The target is Immunity protein 51.

Target sequence: MAHPDDFSALEPVRFVAGITASSIIYSPGGPEYHGHSSVLDAHGIEGSGYDFTGALQAVLTDRSPESMSAVGFDPEAGMVSVYGNDTDALLVAAKELHTLIVDAAALDAALHRAAELGFED

Starting binder: SKLSKKEKKELQDIVNREFRIFLMFSSEVNKVLDLLPGEVQELTKSILQSIFNAFQAIKAAIKQ

The two are predicted to dock like this:
């Protein structure tokens, strides 16, 4: 089973332990936003919590459909929020989200895939 | 459905925000839960689960 300490290397993704559900959260717009600007411009988006959530949903659908079905999504313009009781699924989601944050090529591919799968708003 | 597209979006945004607040509240309760008598722990978990379930029902109803 995933432990809260397993999330510590995934900053700026943060883990929030809870009773009815745990969650991971991420507030876009930090240093990663500067490194992604050409990708965001190419896709015509601002890099909101909704944008990152769509990219994450696409990656999870392709790479870990079990985790995709085990979690809920509660995004805001300023925050990605993924919640659930399966901490292993949350860790998978956190790792994929972290990759999208630190790897512009991964984000670019995920945004293309999100458009194909209909995970864009 | 009885709601316009704009009304659904506005309501979804409100509910998503309130749900995040609820999850953060639950996280704070979780930090002290082990300090409570066992009967209070179980009652607290039951109440929070009911609120969680209500949010899930509300979110589902808005999508329809």

Every structure and outcome described here is a computed prediction, and none has been measured.

## Variant 1: S27L

S27L is predicted to bind more loosely than its parent, the starting design. Ser27, on the binder's first helix, hydrogen-bonds to the backbone of target Ala17 in a loop. A leucine side chain cannot make that bond and needs more room, either of which could explain the loss. The variant cannot be placed reliably on the target, and serine stays.

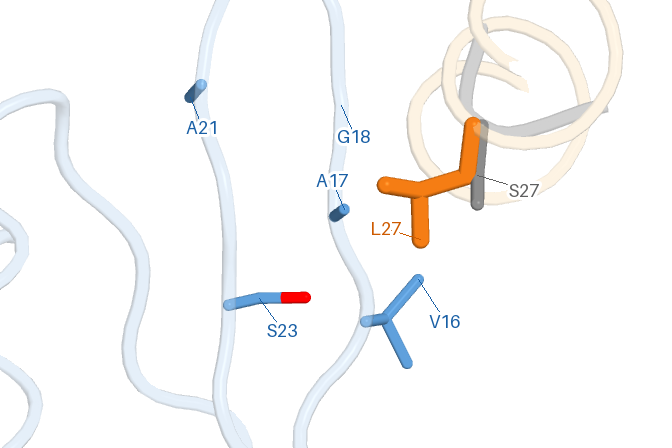
S27L laid onto the parent's pose, with the old side chain gray, the new one orange, and target residues including Val16, Ala17 and Gly18 blue. Throughout, dashed lines are the polar contacts of just the one model drawn; the text follows the consensus of the predictions, so the two can differ.

## Variant 2: R20S

With R20S, modelled binding is on par with the parent. The binder's first-helix Arg20 hydrogen-bonds to target Ser23 and Ser81, both in strands. The much shorter serine bonds to target Asp74 and Glu76 instead, and these new partners may compensate for the old. The replacement is not kept.

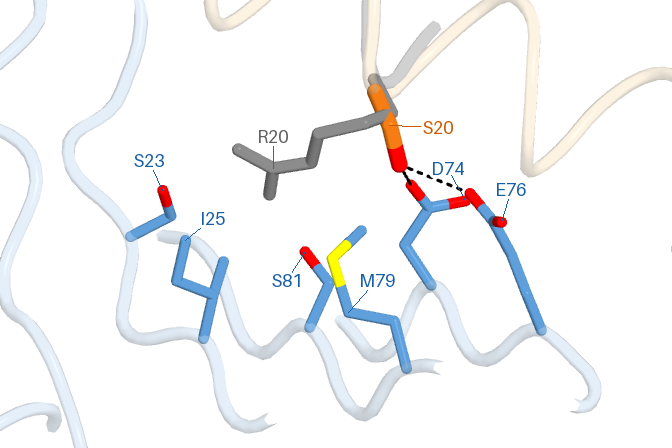
R20S with target Ser23, Asp74, Glu76 and Ser81.

## Variant 3: L33Q

As for L33Q, the binder is expected to hold about as well as before. Its first-helix Leu33 rests against Ile19 in a target loop, whereas glutamine only grazes that residue. Binder Arg20 also gains a backbone hydrogen bond with target Asp74. The hydrophobic contact seems either minor or easily offset, and the parent is unchanged.

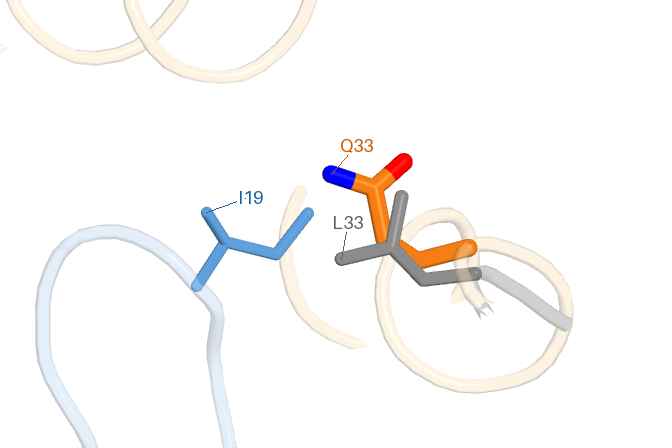
L33Q beside target Ile19.

## Variant 4: K59L

K59L probably loosens binding, according to the prediction. Lys59, on the binder's second helix, forms a salt bridge with target Asp74. Leucine offers that carboxylate neither a positive charge nor a hydrogen bond, a plausible reason for the loss. No dependable bound structure emerges, and lysine stays.

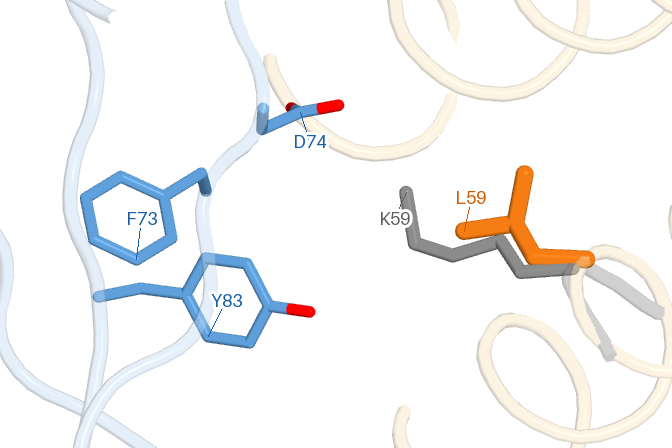
K59L laid onto the parent's pose, with target Phe73, Asp74 and Tyr83.

## Variant 5: K45G

For K45G, the computed outcome is binding comparable to the parent's. The binder's second-helix Lys45 lies against target Ile19. Glycine makes no lasting contact, and binder Leu48 also loses touch with Ile19. These contacts appear dispensable, but removing them brings no advantage and the replacement is set aside.

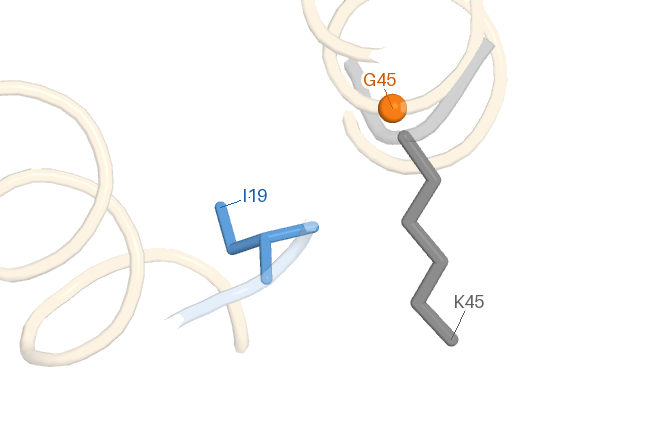
K45G beside target Ile19.

## Variant 6: R20K

As for R20K, the binder ends up with weaker predicted binding and no trustworthy placement. Lysine keeps the charge of binder Arg20 but lacks its flat, branched guanidinium group, well suited to bonding with target Ser23 and Ser81. Since serine is tolerated here, losing those bonds cannot be the whole explanation. Perhaps lysine also fails to find the alternative partners that serine does. Arginine stays.

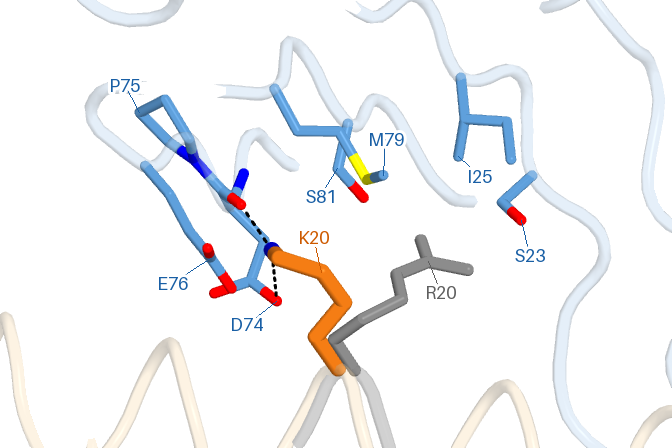
R20K with target Ser23, Asp74, Glu76 and Ser81.

## Variant 7: D13E

D13E is predicted to bind more tightly than the parent. Asp13, on the binder's first helix, hydrogen-bonds to Tyr50 in a target helix. Glutamate, longer by a methylene group, keeps this bond and also lies against target Glu76. That brings like charges together, normally a cost, so the added packing or a more comfortable reach to Tyr50 presumably outweighs it. This variant becomes the parent.

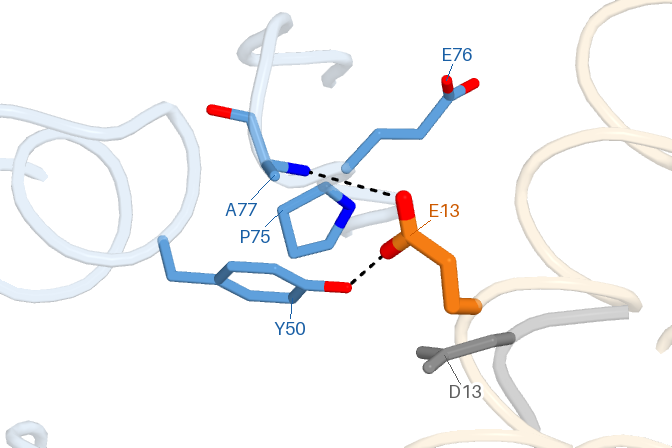
D13E with target Tyr50, Pro75, Glu76 and Ala77.

## Variant 8: F52S

With F52S, modelled binding is far looser than in the new parent. The binder's second-helix Phe52 sits against target Thr20, Ala21 and Tyr83, spanning a loop and a strand. Serine is probably too small to cover this surface, although the variant's own contacts cannot be established. It is not carried forward.

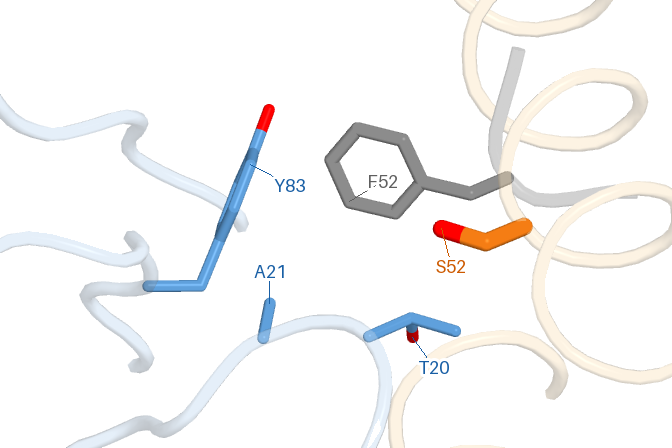
F52S with target Thr20, Ala21 and Tyr83.

## Variant 9: N16K

As for N16K, the binder is expected to bind much worse. Its first-helix Asn16 touches target Asp74 and hydrogen-bonds to the backbone of target Pro75. A positive charge might look attractive beside this acidic loop, yet the variant has no reliable bound arrangement. The short, neutral amide probably fits the backbone in a way that lysine cannot, and asparagine stays.

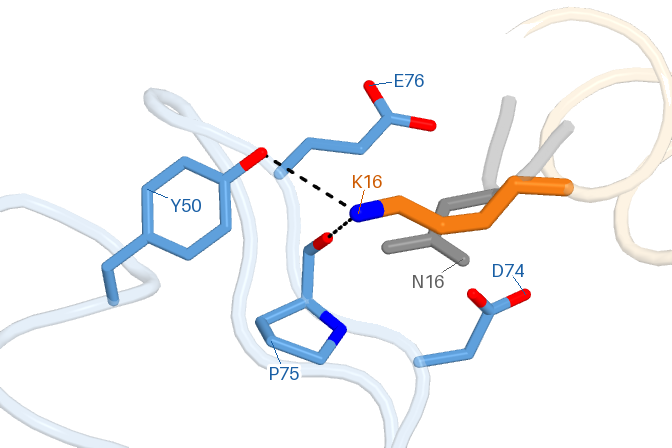
N16K with target Tyr50, Asp74, Pro75 and Glu76.

## Variant 10: F52W

F52W is predicted to bind far more loosely than the parent. Tryptophan is aromatic like binder Phe52, but its larger ring system may not fit against target Thr20, Ala21 and Tyr83. Together with the serine result, this suggests a limited range of acceptable sizes, though there is no dependable structure to confirm crowding. The parent stands.

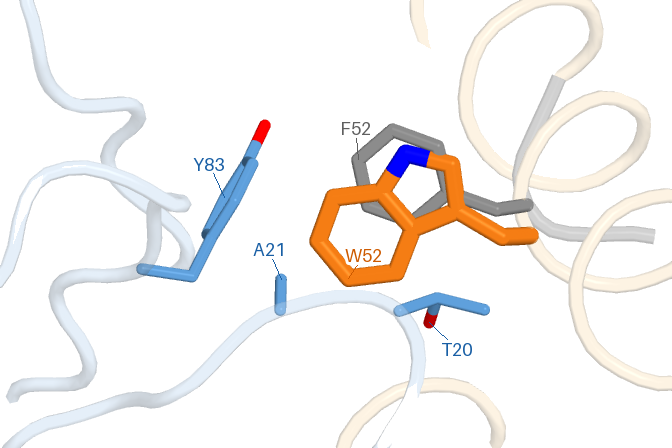
F52W with target Thr20, Ala21 and Tyr83.

## Variant 11: F52H

For F52H, the computed outcome is tighter binding. Binder His52 gives up phenylalanine's contacts with target Ala21 and Tyr83, but still touches target Thr20 and now hydrogen-bonds to it. A compact ring with polar nitrogens plausibly suits threonine, which offers both a methyl group and a hydroxyl.

Other contacts shift too. Binder Arg20 trades its bonds to target Ser23 and Ser81 for a salt bridge with Glu76, binder Lys59 gains a hydrogen bond to target Tyr83, and binder Phe19 leaves target Asp74. The gain may therefore reflect more than the local bond. F52H joins D13E in the parent.

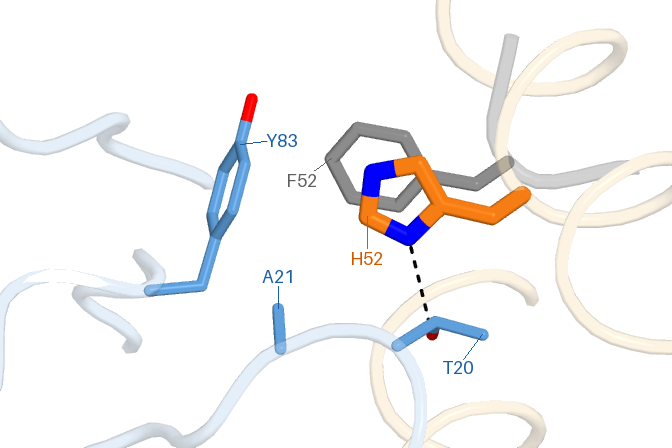
F52H with target Thr20, Ala21 and Tyr83.

## Variant 12: S26D

As for S26D, the binder ends up with much stronger predicted binding. Its first-helix Ser26 only brushes target Gly18 and Ile19. Aspartate settles against these residues and Thr20, hydrogen-bonding to the backbone of Ile19 and Thr20 and to the Thr20 side chain. A carboxylate can accept bonds from backbone NH groups and a hydroxyl at once, so it likely anchors this loop.

Meanwhile, binder Arg20 returns from target Glu76 to Ser23 and Ser81, binder Phe19 regains target Asp74, and binder Lys59 loses its bond to target Tyr83. S26D is carried forward.

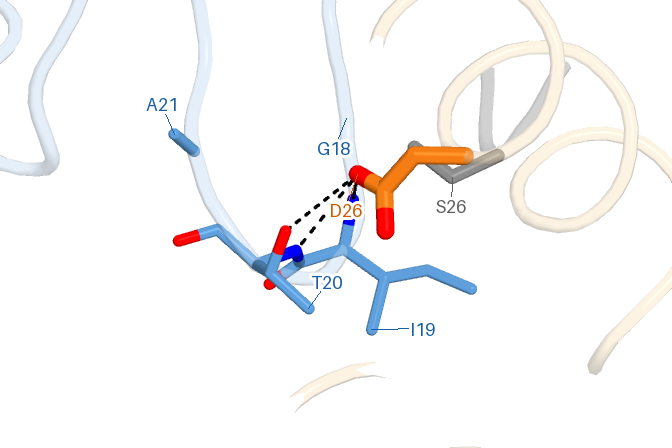
S26D with target Gly18, Ile19, Thr20 and Ala21.

## Variant 13: L48D

L48D is predicted to loosen binding greatly. Like the leucine it replaces on the binder's second helix, Asp48 touches target Ile19, and it adds hydrogen bonds to the backbone and side chain of target Thr20. However, binder Asp26 loses those same bonds. Around target Tyr83, binder Leu23 loses contact while His52 and Lys59 gain it. The carboxylates seem to compete for one site and may repel each other, so a new bond has to be weighed against what it displaces. Leucine stays.

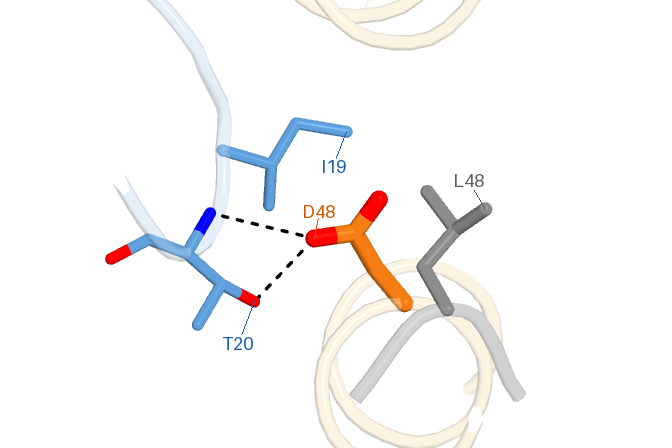
L48D with target Ile19 and Thr20.

## Variant 14: H52I

With H52I, modelled binding is looser than the parent's. Isoleucine still touches target Thr20 but cannot reproduce the hydrogen bond of binder His52. Along the same helix, binder Gln49 loses target Thr20, and binder Gln56 loses its packing and hydrogen bond with target Tyr83. Hydrophobic contact alone seems a poor substitute for the polar ring, which is retained.

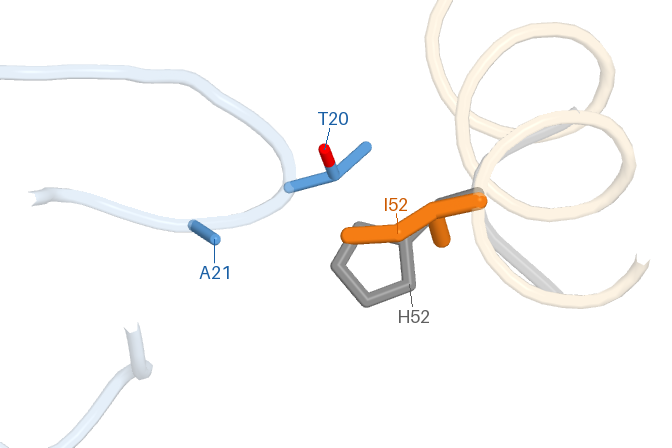
H52I with target Thr20 and Ala21.

## Variant 15: S27W

As for S27W, the binder is expected to bind worse. Tryptophan reaches target Val16, Ser23 and Ile25 on the strands but gives up serine's bond to the backbone of target Ala17. Binder Glu13 and Arg17 also lose contact with target Glu76, which now forms a salt bridge with binder Arg20. As with leucine, bulk apparently cannot make up for a small, well-placed hydroxyl. Serine stays.

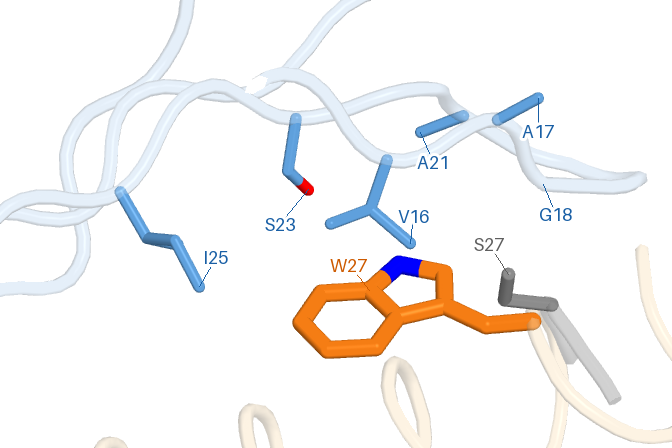
S27W with target Val16, Ala17, Ser23 and Ile25.

## Variant 16: F19Y

F19Y probably weakens binding, according to the prediction. The binder's first-helix Phe19 lies against target Asp74 and Tyr83, and so does tyrosine. Elsewhere, binder Leu23 loses target Tyr83, while target Thr20 loses its contact with binder Gln49 and its hydrogen bond with binder His52. Accommodating the added hydroxyl may shift the helices, at a cost that a new bond from binder Lys59 to target Tyr83 does not repay. The parent stands.

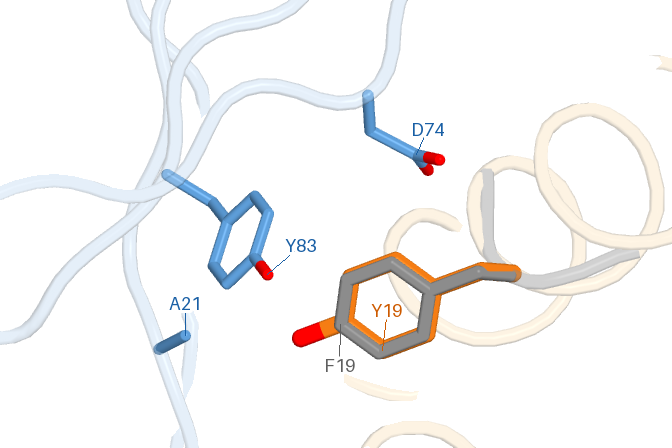
F19Y with target Ala21, Asp74 and Tyr83.

## Variant 17: F19I

For F19I, the computed outcome is looser binding. Isoleucine keeps the contact with target Asp74 but loses Tyr83. Binder Lys59 exchanges its salt bridge with Asp74 for a bond to the backbone of target Phe73. New packing by binder Asn16 and His52 apparently does not compensate. Taken with tyrosine, this suggests a preference for a flat, nonpolar ring, and phenylalanine stays.

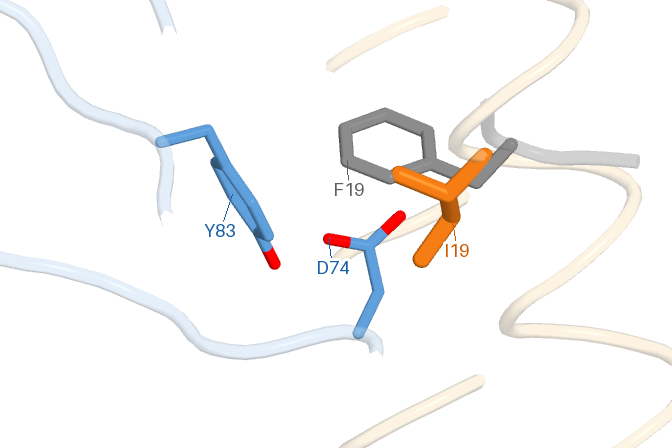
F19I with target Asp74 and Tyr83.

## Variant 18: L33F

As for L33F, the binder is predicted to bind about as well as before. Phenylalanine rests on target Ile19 just as binder Leu33 does. Since glutamine also makes little difference, this position seems tolerant of both size and polarity. The replacement is not kept.

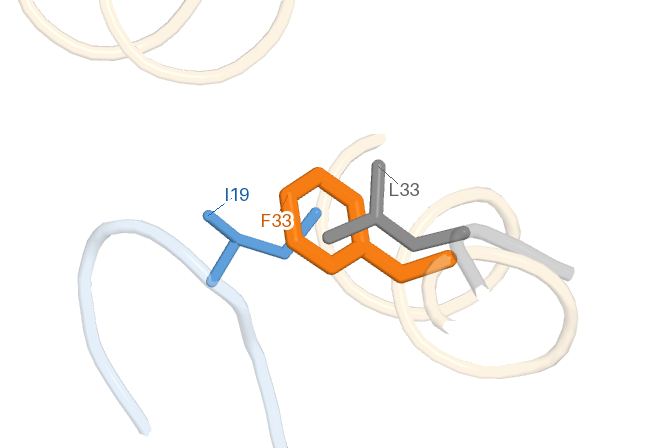
L33F beside target Ile19.

## Variant 19: N16E

N16E is expected to bind more loosely than the parent. Glutamate still touches target Asp74, but places a negative charge beside it and loses asparagine's bond to the backbone of target Pro75. Binder Glu13 also disengages from target Tyr50 and Glu76, though binder Lys59 gains a bond to target Tyr83. Repulsion may contribute, but because lysine also fares poorly, the loss of the neutral amide is the likelier common cause. Asparagine stays.

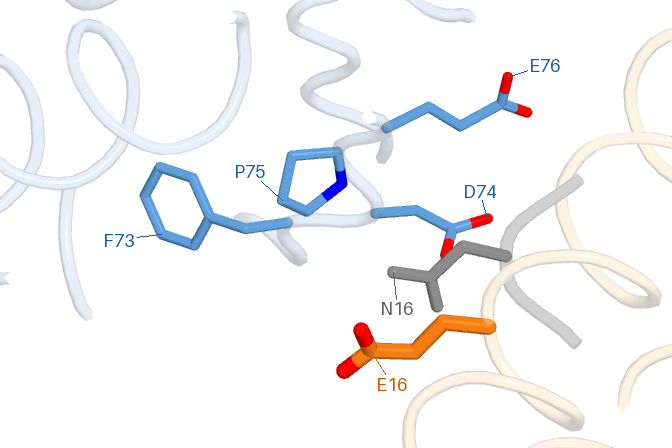
N16E with target Phe73, Asp74, Pro75 and Glu76.

## The resulting design

The best design is D13E+S26D+F52H. It is predicted to bind far better than the starting design, and its interface is modelled with confidence.

Final binder: SKLSKKEKKELQEIVNREFRIFLMFDSEVNKVLDLLPGEVQELTKSILQSIHNAFQAIKAAIKQ

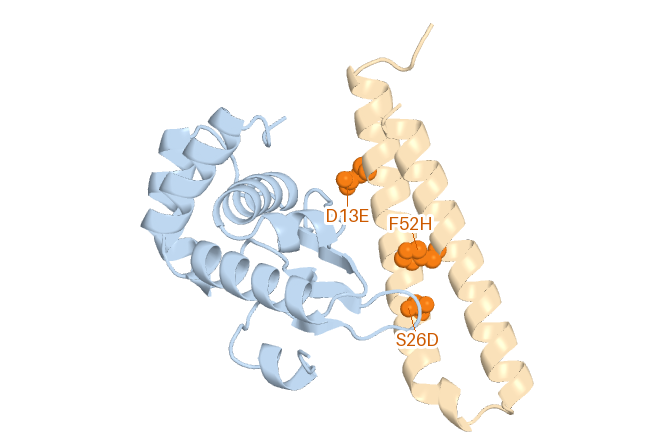
The whole final complex, with the target pale blue, the binder pale orange and the side chains of D13E+S26D+F52H as orange spheres.

## What this target wants from a binder

Along the target loop from Ala17 to Thr20, the predictions favor well-placed polar groups. Binder Asp26, which brings the largest single gain, bonds to the loop's backbone and to Thr20. Binder position 27 does best with a small hydroxyl-bearing side chain, and position 52 with histidine's compact, hydrogen-bonding ring.

Around target Asp74, Pro75 and Tyr83, they favor a neutral amide at binder position 16, phenylalanine at 19 and a positive side chain at 59. Glutamate is preferred to aspartate at binder position 13, opposite target Tyr50. Binder Arg20 reaches target Ser23 and Ser81, although serine does about as well in the starting design. Binder positions 33 and 45, beside target Ile19, tolerate the replacements tried.

In the binder, the predictions argue against bulk at 27, either charge at 16, lysine at 20, leucine at 59, and tyrosine or isoleucine at 19. They also disfavor a tiny, oversized or branched aliphatic side chain at 52, and a carboxylate at 48 that competes with Asp26 for the same target loop.